Biochemist: Which surface of the target, a SPOR domain-containing protein, does this nanobody cover?

Structural biologist: A helical face, with neighboring strands and loops. Every structure and binding outcome here is computed, not measured.

Biochemist: The target sequence is MTKYILVLYMCSMLSNNCPSSHYPGYQFETHTSCVEYGYRLAYGTFKNLEEMEEFEQEYIENSKIVVKFECKEINVPKPIVPPAKPKTNA

The starting nanobody, numbered sequentially along its chain, is EVQLVESGGGLVQPGGSLRLSCAASDYLKGIFVMGWYRQAPGKGREFVAAINVIGNAKYADSVKGRFTISRDNSKNTVYLQMNSLRAEDTAVYYCAAGEGFNSDDPYWGQGTQVTVSS

Predicted complex (target, then binder):
């Protein structure tokens, strides 16, 4: 069955480079619900960067940091009864 | 409707280790940062550690190098590995979750007791 996962990227608009990506572990039934949550999560993650010791406000500003997201379609095997817990990507 | 359930507290000797866990029942309610605060008797709550969805972490100076916060995204659970425990670490440890490390209005757990004594 079709599900969607949200992937976050930390990007610099100065270098036009997104050196890291992160999967928060959320799965969504629809693309729209993934996108709606994606905007909230990207905004919230960007705001909490200013609180981190690793990301000084000067660095964020000078490197033009932005948090982006995308919703990727995935195909997940339907559980029979009850749901299985596969060890690998299905 | 968000519930934060802590576990893993207990009694341990100085120099010992404990691992605290906190699971959130509904992470879609604006939970972007999860972490730990602690409160010793007669003191205010103090920040211990926090981690965001991308794995960036912040620690109080008093615990750096001894405590490690981590996150299991698939279980919506955060862990606090506490090593080299000292008597001064004795406190009730509260899980907190919100939009930022110093969130104005976080969700709180009920707390779990950590006691470090001989």
């Amino acid at each position: 069955m079709t599900k969607y996962i949200l992937v976050l990227y930390m990007c610099s608009m100065l270098s036009n480079n997104c050196p890291s990506s992160h999967y928060p572990g959320y799965q969504f039934e629809t693309h729209t619900s993934c996108v709606e949550y994606g905007y909230r999560l990207a905004y919230g993650t960007f705001k909490n960067l200013e609180e981190m010791e690793e990301f000084e406000q000067e660095y964020i500003e000078n490197s033009k940091i932005v948090v982006k997201f995308e919703c990727k379609e995935i195909n997940v095997p339907k559980p029979i009864v009850p749901p299985a817990k596969p060890k690998t990507n299905a | 409707e968000v519930q934060l359930v802590e576990s893993g507290g207990g009694l341990v000797q100085p120099g010992g280790s404990l691992r605290l866990s906190c699971a959130a029942s509904d992470y879609l309610k604006g939970i972007f940062v999860m972490g730990w605060y602690r409160q010793a008797p007669g003191k205010g709550r103090e920040f211990v550690a926090a981690i965001n969805v991308i794995g960036n972490a912040k620690y109080a100076d008093s615990v750096k190098g001894r405590f490690t916060i981590s996150r299991d995204n698939s279980k919506n659970t955060v862990y606090l590995q506490m090593n080299s425990l000292r008597a001064e670490d004795t406190a009730v440890y509260y899980c907190a979750a919100g939009e930022g490390f110093n969130s104005d209005d976080p969700y709180w757990g009920q707390g779990t007791q950590v006691t470090v004594s001989s």

With that as the baseline, what does I31Q+N56T do?

Structural biologist: Predicted affinity is essentially unchanged. Binder I31 in CDR1 only grazes the target, while N56 in CDR2 touches target M52 and hydrogen-bonds to E54. The new design cannot be placed reliably, so their replacements' contacts are unknown.

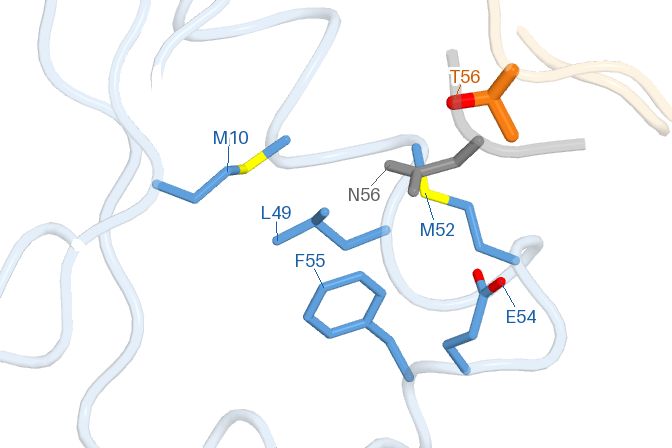
N56T near target M52, E54 and F55, with the old side chain gray, the new one orange and target residues blue. Here and below, any dashes link polar atoms that lie close in one sampled model; the description keeps to bonds found in a majority of the models.

Biochemist: And N52Q, in CDR2?

Structural biologist: Computed binding holds level. The longer amide trades a hydrogen bond to target N48 for packing on M52. Binder V33 also leaves N48, while binder E99 gains a backbone hydrogen bond to it, so the changes may cancel.

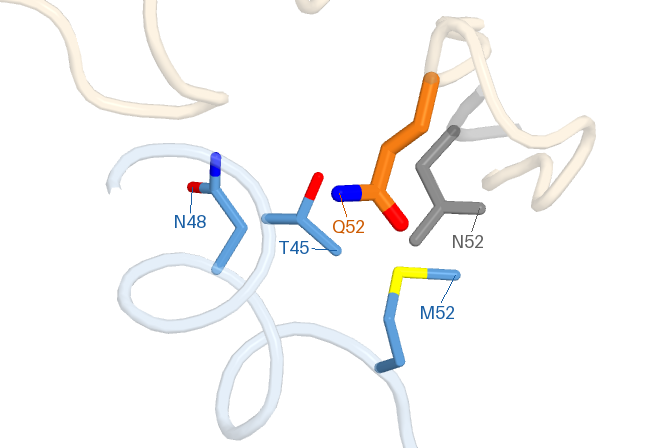
N52Q near target T45, N48 and M52.

Biochemist: What about Y27I, in CDR1?

Structural biologist: The calculation has no preference. The tyrosine rests on target Y26 and makes a backbone hydrogen bond to Y37. Isoleucine's placement is uncertain, but the ring seems dispensable.

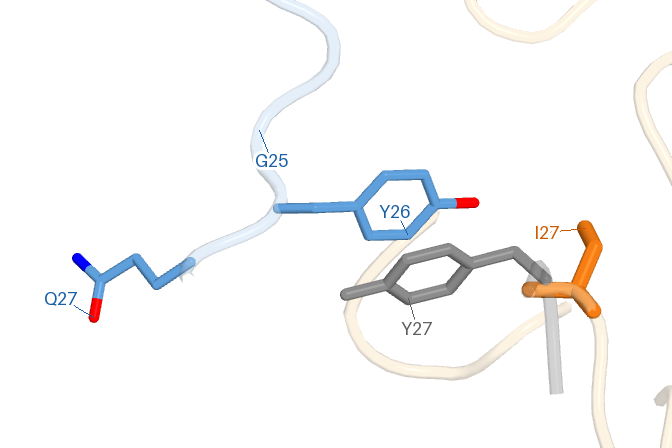
Y27I near target Y26 and Q27.

Biochemist: How does V53L fare, in CDR2?

Structural biologist: It underperforms in silico. The valine sits against L41 on the target's helix. Leucine is also hydrophobic but longer and may crowd the site, though no dependable pose shows this.

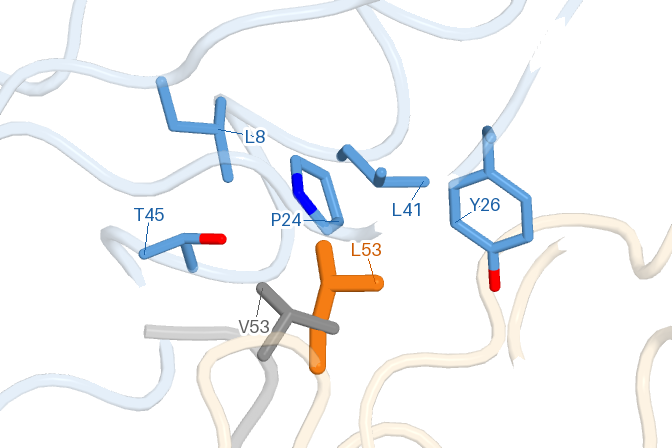
V53L near target L8, L41 and T45.

Biochemist: And V53F+N102H?

Structural biologist: Computed binding goes down, and the binding mode is unresolved. Binder N102 in CDR3 only brushes target E51. I suspect phenylalanine's bulk beside target L41, but the substitutions are not separated.

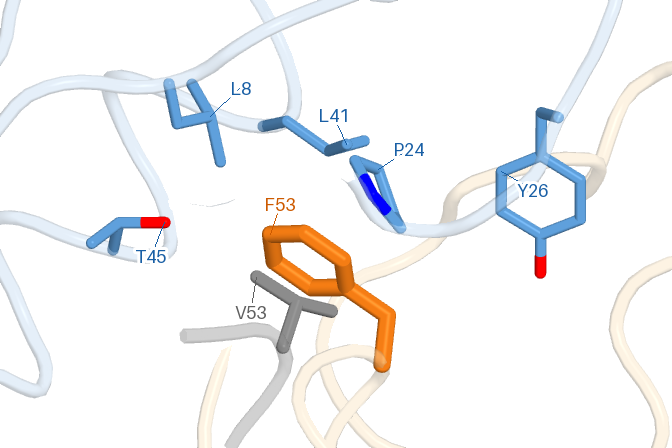
V53F near target L8, L41 and T45.

Biochemist: What does G100R do in CDR3?

Structural biologist: Predicted affinity stays about the same. The glycine hardly reaches target N48 and E51. Arginine could in principle pair with that glutamate, but no trustworthy structure supports it.

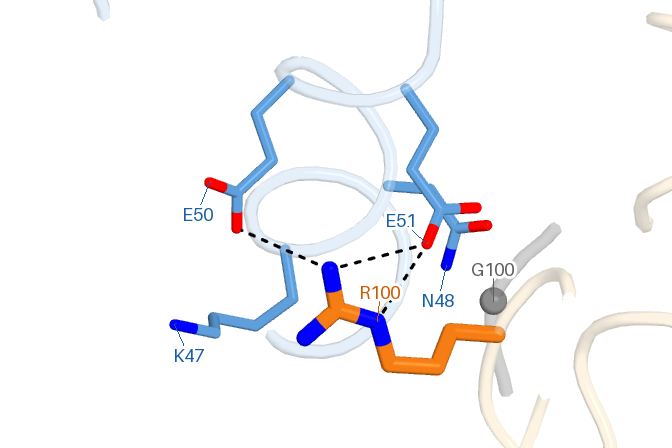
G100R near target K47, N48 and E51.

Biochemist: And L28M+F101Y?

Structural biologist: It matches the baseline in silico. Binder L28 in CDR1 lies against target F28 and Y37, and binder F101 in CDR3 against target E51 and M52. Both substitutions are conservative, though their new contacts remain uncertain.

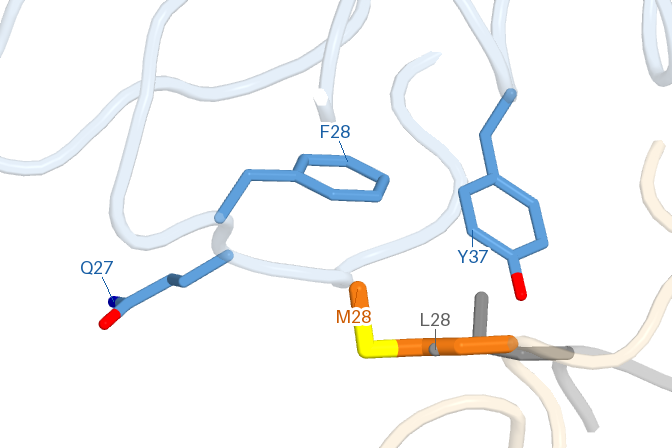
L28M near target F28 and Y37.

Biochemist: What about G100D?

Structural biologist: Computed binding barely moves. Aspartate adds a salt bridge to target K47, but binder V33 and N52 lose target N48, and binder F101 loses its backbone hydrogen bond to E51. Those losses may offset the charge pair.

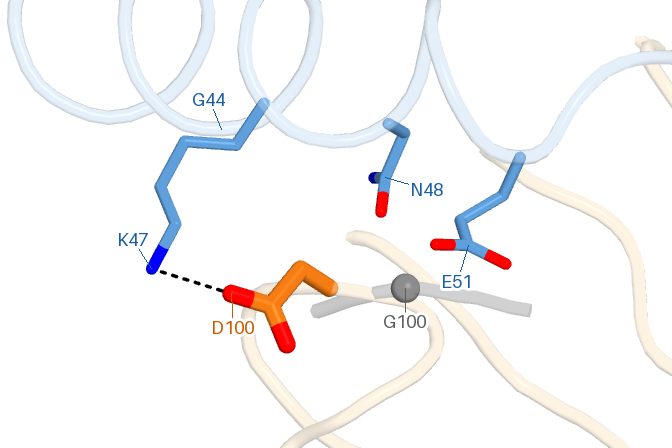
G100D near target K47, N48 and E51.

Biochemist: How about I54N+N56F, both in CDR2?

Structural biologist: The calculation disfavors it. Binder I54 nestles against target H22 and T45, where a polar asparagine may fit poorly, and phenylalanine cannot replace N56's hydrogen bond to target E54. With no clear pose, either could be responsible.

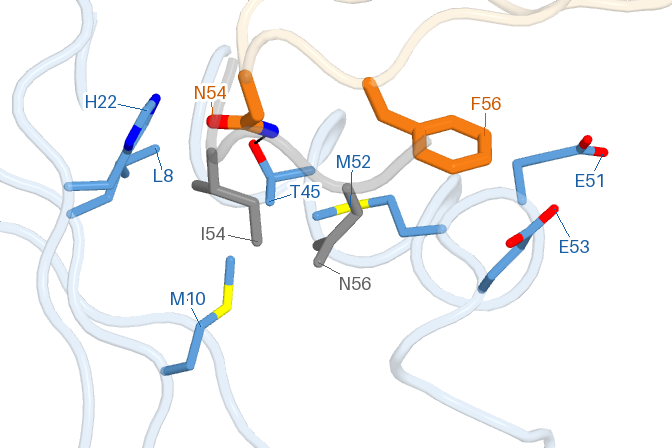
I54N+N56F near target M10, H22, T45 and M52.

Biochemist: And Y27F+V53L?

Structural biologist: Predicted affinity is lower. The contacts with target Y26 and L41 cannot be followed in this design, but V53L is disfavored alone, making it the likelier cause.

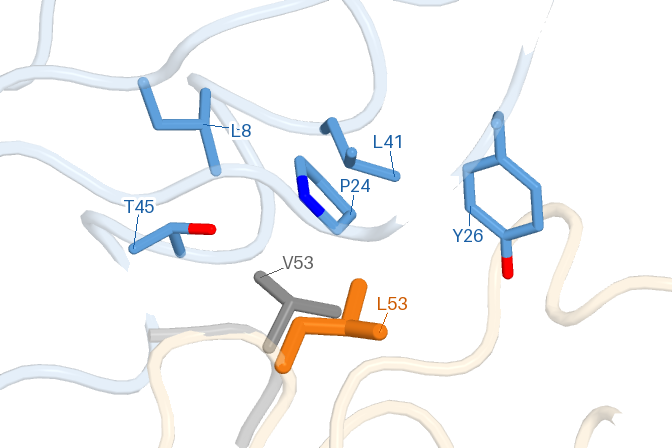
V53L near target P24, Y26 and L41.

Biochemist: What does L28F do?

Structural biologist: It is neutral in the calculation. The new ring settles on target Y26, giving up leucine's packing on target F28 and Y37 and its backbone hydrogen bond to R40. This part of CDR1 appears adaptable. The starting design is still the baseline.

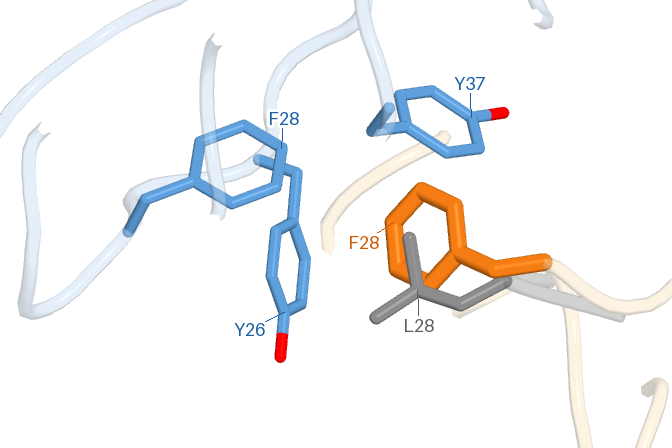
L28F near target Y26, F28 and Y37.

Biochemist: What about Y59H, in CDR2?

Structural biologist: It is predicted to boost binding and becomes the baseline. Tyrosine only skims target E53, whereas histidine packs against it and hydrogen-bonds through both side chain and backbone. A smaller polar ring plausibly suits that acidic loop residue. Binder A57 also gains a backbone bond to E53, and I54 reaches target M10, although some contacts with target N48 and E51 go.

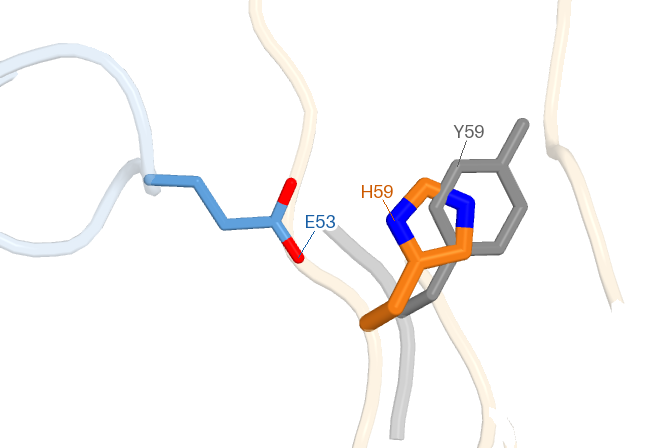
Y59H near target E53.

Biochemist: From there, I31V+H59F?

Structural biologist: Computed binding drops, with no settled pose. Binder I31 is marginal to the interface, while phenylalanine lacks histidine's ability to hydrogen-bond to target E53. That points toward position 59 without isolating it.

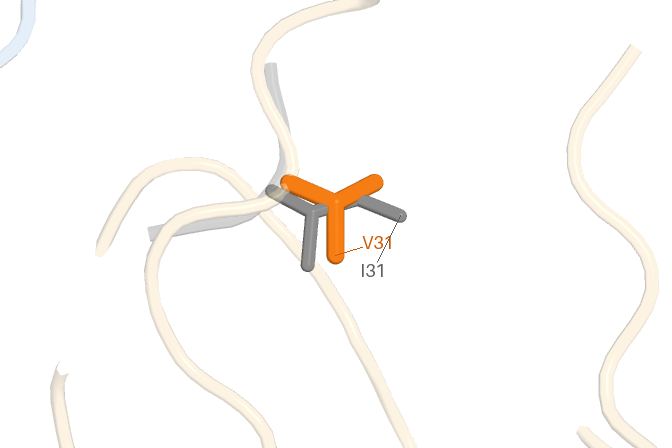
I31V, with no target residue close enough to draw.

Biochemist: And V53A+F101V?

Structural biologist: This design outperforms in silico and takes over as the baseline. Alanine eases away from target L41. Valine at 101 gives up target M52 but keeps its packing on E51 and restores the backbone bond there. Binder V33 and N52 regain target N48, and V33 reaches M52, while binder E99 loses a salt bridge to R40. Smaller side chains may let the loops seat better, but neither substitution can be credited alone.

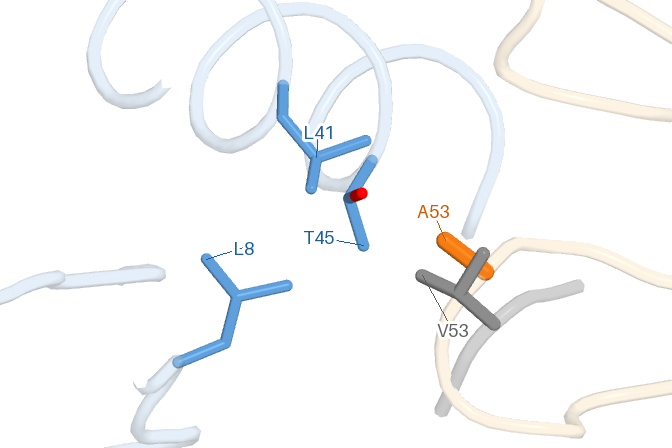
V53A near target L8, L41 and T45.

Biochemist: What about N56Y+A57N?

Structural biologist: Predicted affinity is far higher, making this the baseline. Binder N56 touches target M52 and F55 and hydrogen-bonds to E54. Tyrosine spreads across M10, H22, L49, M52, E54 and F55, and hydrogen-bonds to H22 instead. A ring with a polar tip suits this largely hydrophobic pocket. Binder N57 keeps alanine's backbone bond to target E53, while H59 loses its side-chain bond there. Tyrosine looks like the main contributor, though the two arrive together.

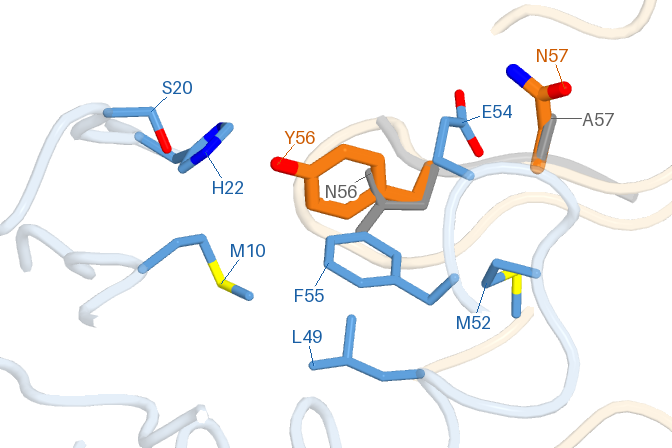
N56Y+A57N near target M10, H22, L49, M52 and F55.

Biochemist: And K29F+N57Y?

Structural biologist: It is predicted to diminish binding. In CDR1, K29 only grazes target R40, and phenylalanine finds no lasting partner. Tyrosine at 57 keeps the backbone bond to target E53 and adds packing. However, binder F32 loses target Y37, R40 and L41 to binder I31, and the smaller residue may cover that helix less well.

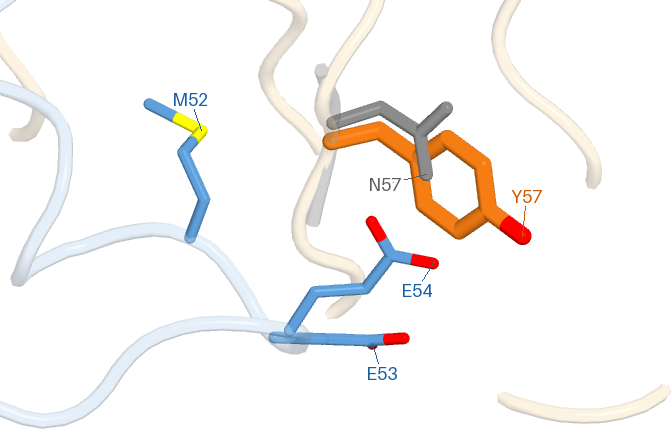
N57Y near target M52, E53 and E54.

Biochemist: What about Y27W+Y56N?

Structural biologist: Computed binding goes down. Tryptophan stays on target Y26 and adds a backbone bond to Y37. Asparagine at 56 retains only target M52 and F55, losing the rest of the pocket and the H22 hydrogen bond. Since Y27I is neutral, removing Y56 is the more probable cause.

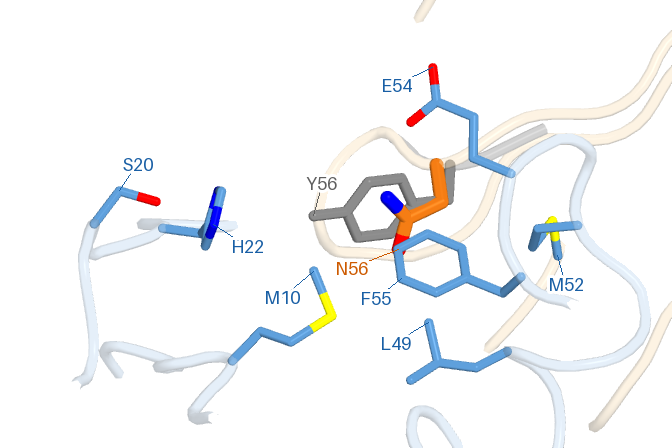
Y56N near target M10, H22, L49, M52 and F55.

Biochemist: Which design is best overall?

Structural biologist: The one carrying V53A+N56Y+A57N+Y59H+F101V. Its predicted affinity is far higher than the start's, and its modelled interface is moderately confident.

Its sequence is EVQLVESGGGLVQPGGSLRLSCAASDYLKGIFVMGWYRQAPGKGREFVAAINAIGYNKHADSVKGRFTISRDNSKNTVYLQMNSLRAEDTAVYYCAAGEGVNSDDPYWGQGTQVTVSS

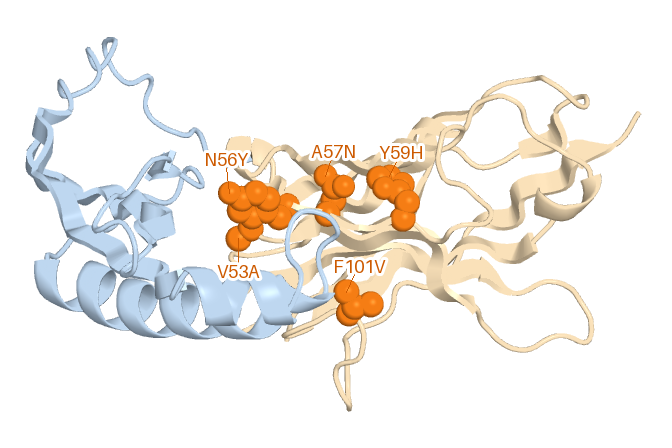
The whole final complex, with the target pale blue, the binder pale orange and side chains that differ from the start as orange spheres.

Biochemist: So what does this target want from a binder?

Structural biologist: The predictions favor an interface centered on CDR2. They favor tyrosine at binder 56, filling the pocket around target M10, H22, L49 and F55, with hydrophobic I54 alongside on target L8, M10, H22 and T45. Target E53 is held by backbone bonds from binder 57 and 59, where histidine is preferred, and by a salt bridge from framework K64. Binder F32 covers the target helix from Y37 to G44, V33 and N52 hold target N48, and valine suffices at 101 against target E51.

The calculations favor keeping binder 53 small, so avoid leucine or phenylalanine there. Designs with a polar 54, phenylalanine at 59 or a displaced F32 are also disfavored, though each involves paired substitutions. The single substitutions at binder 27, 28, 52 and 100 bring no predicted gain, even with a new salt bridge.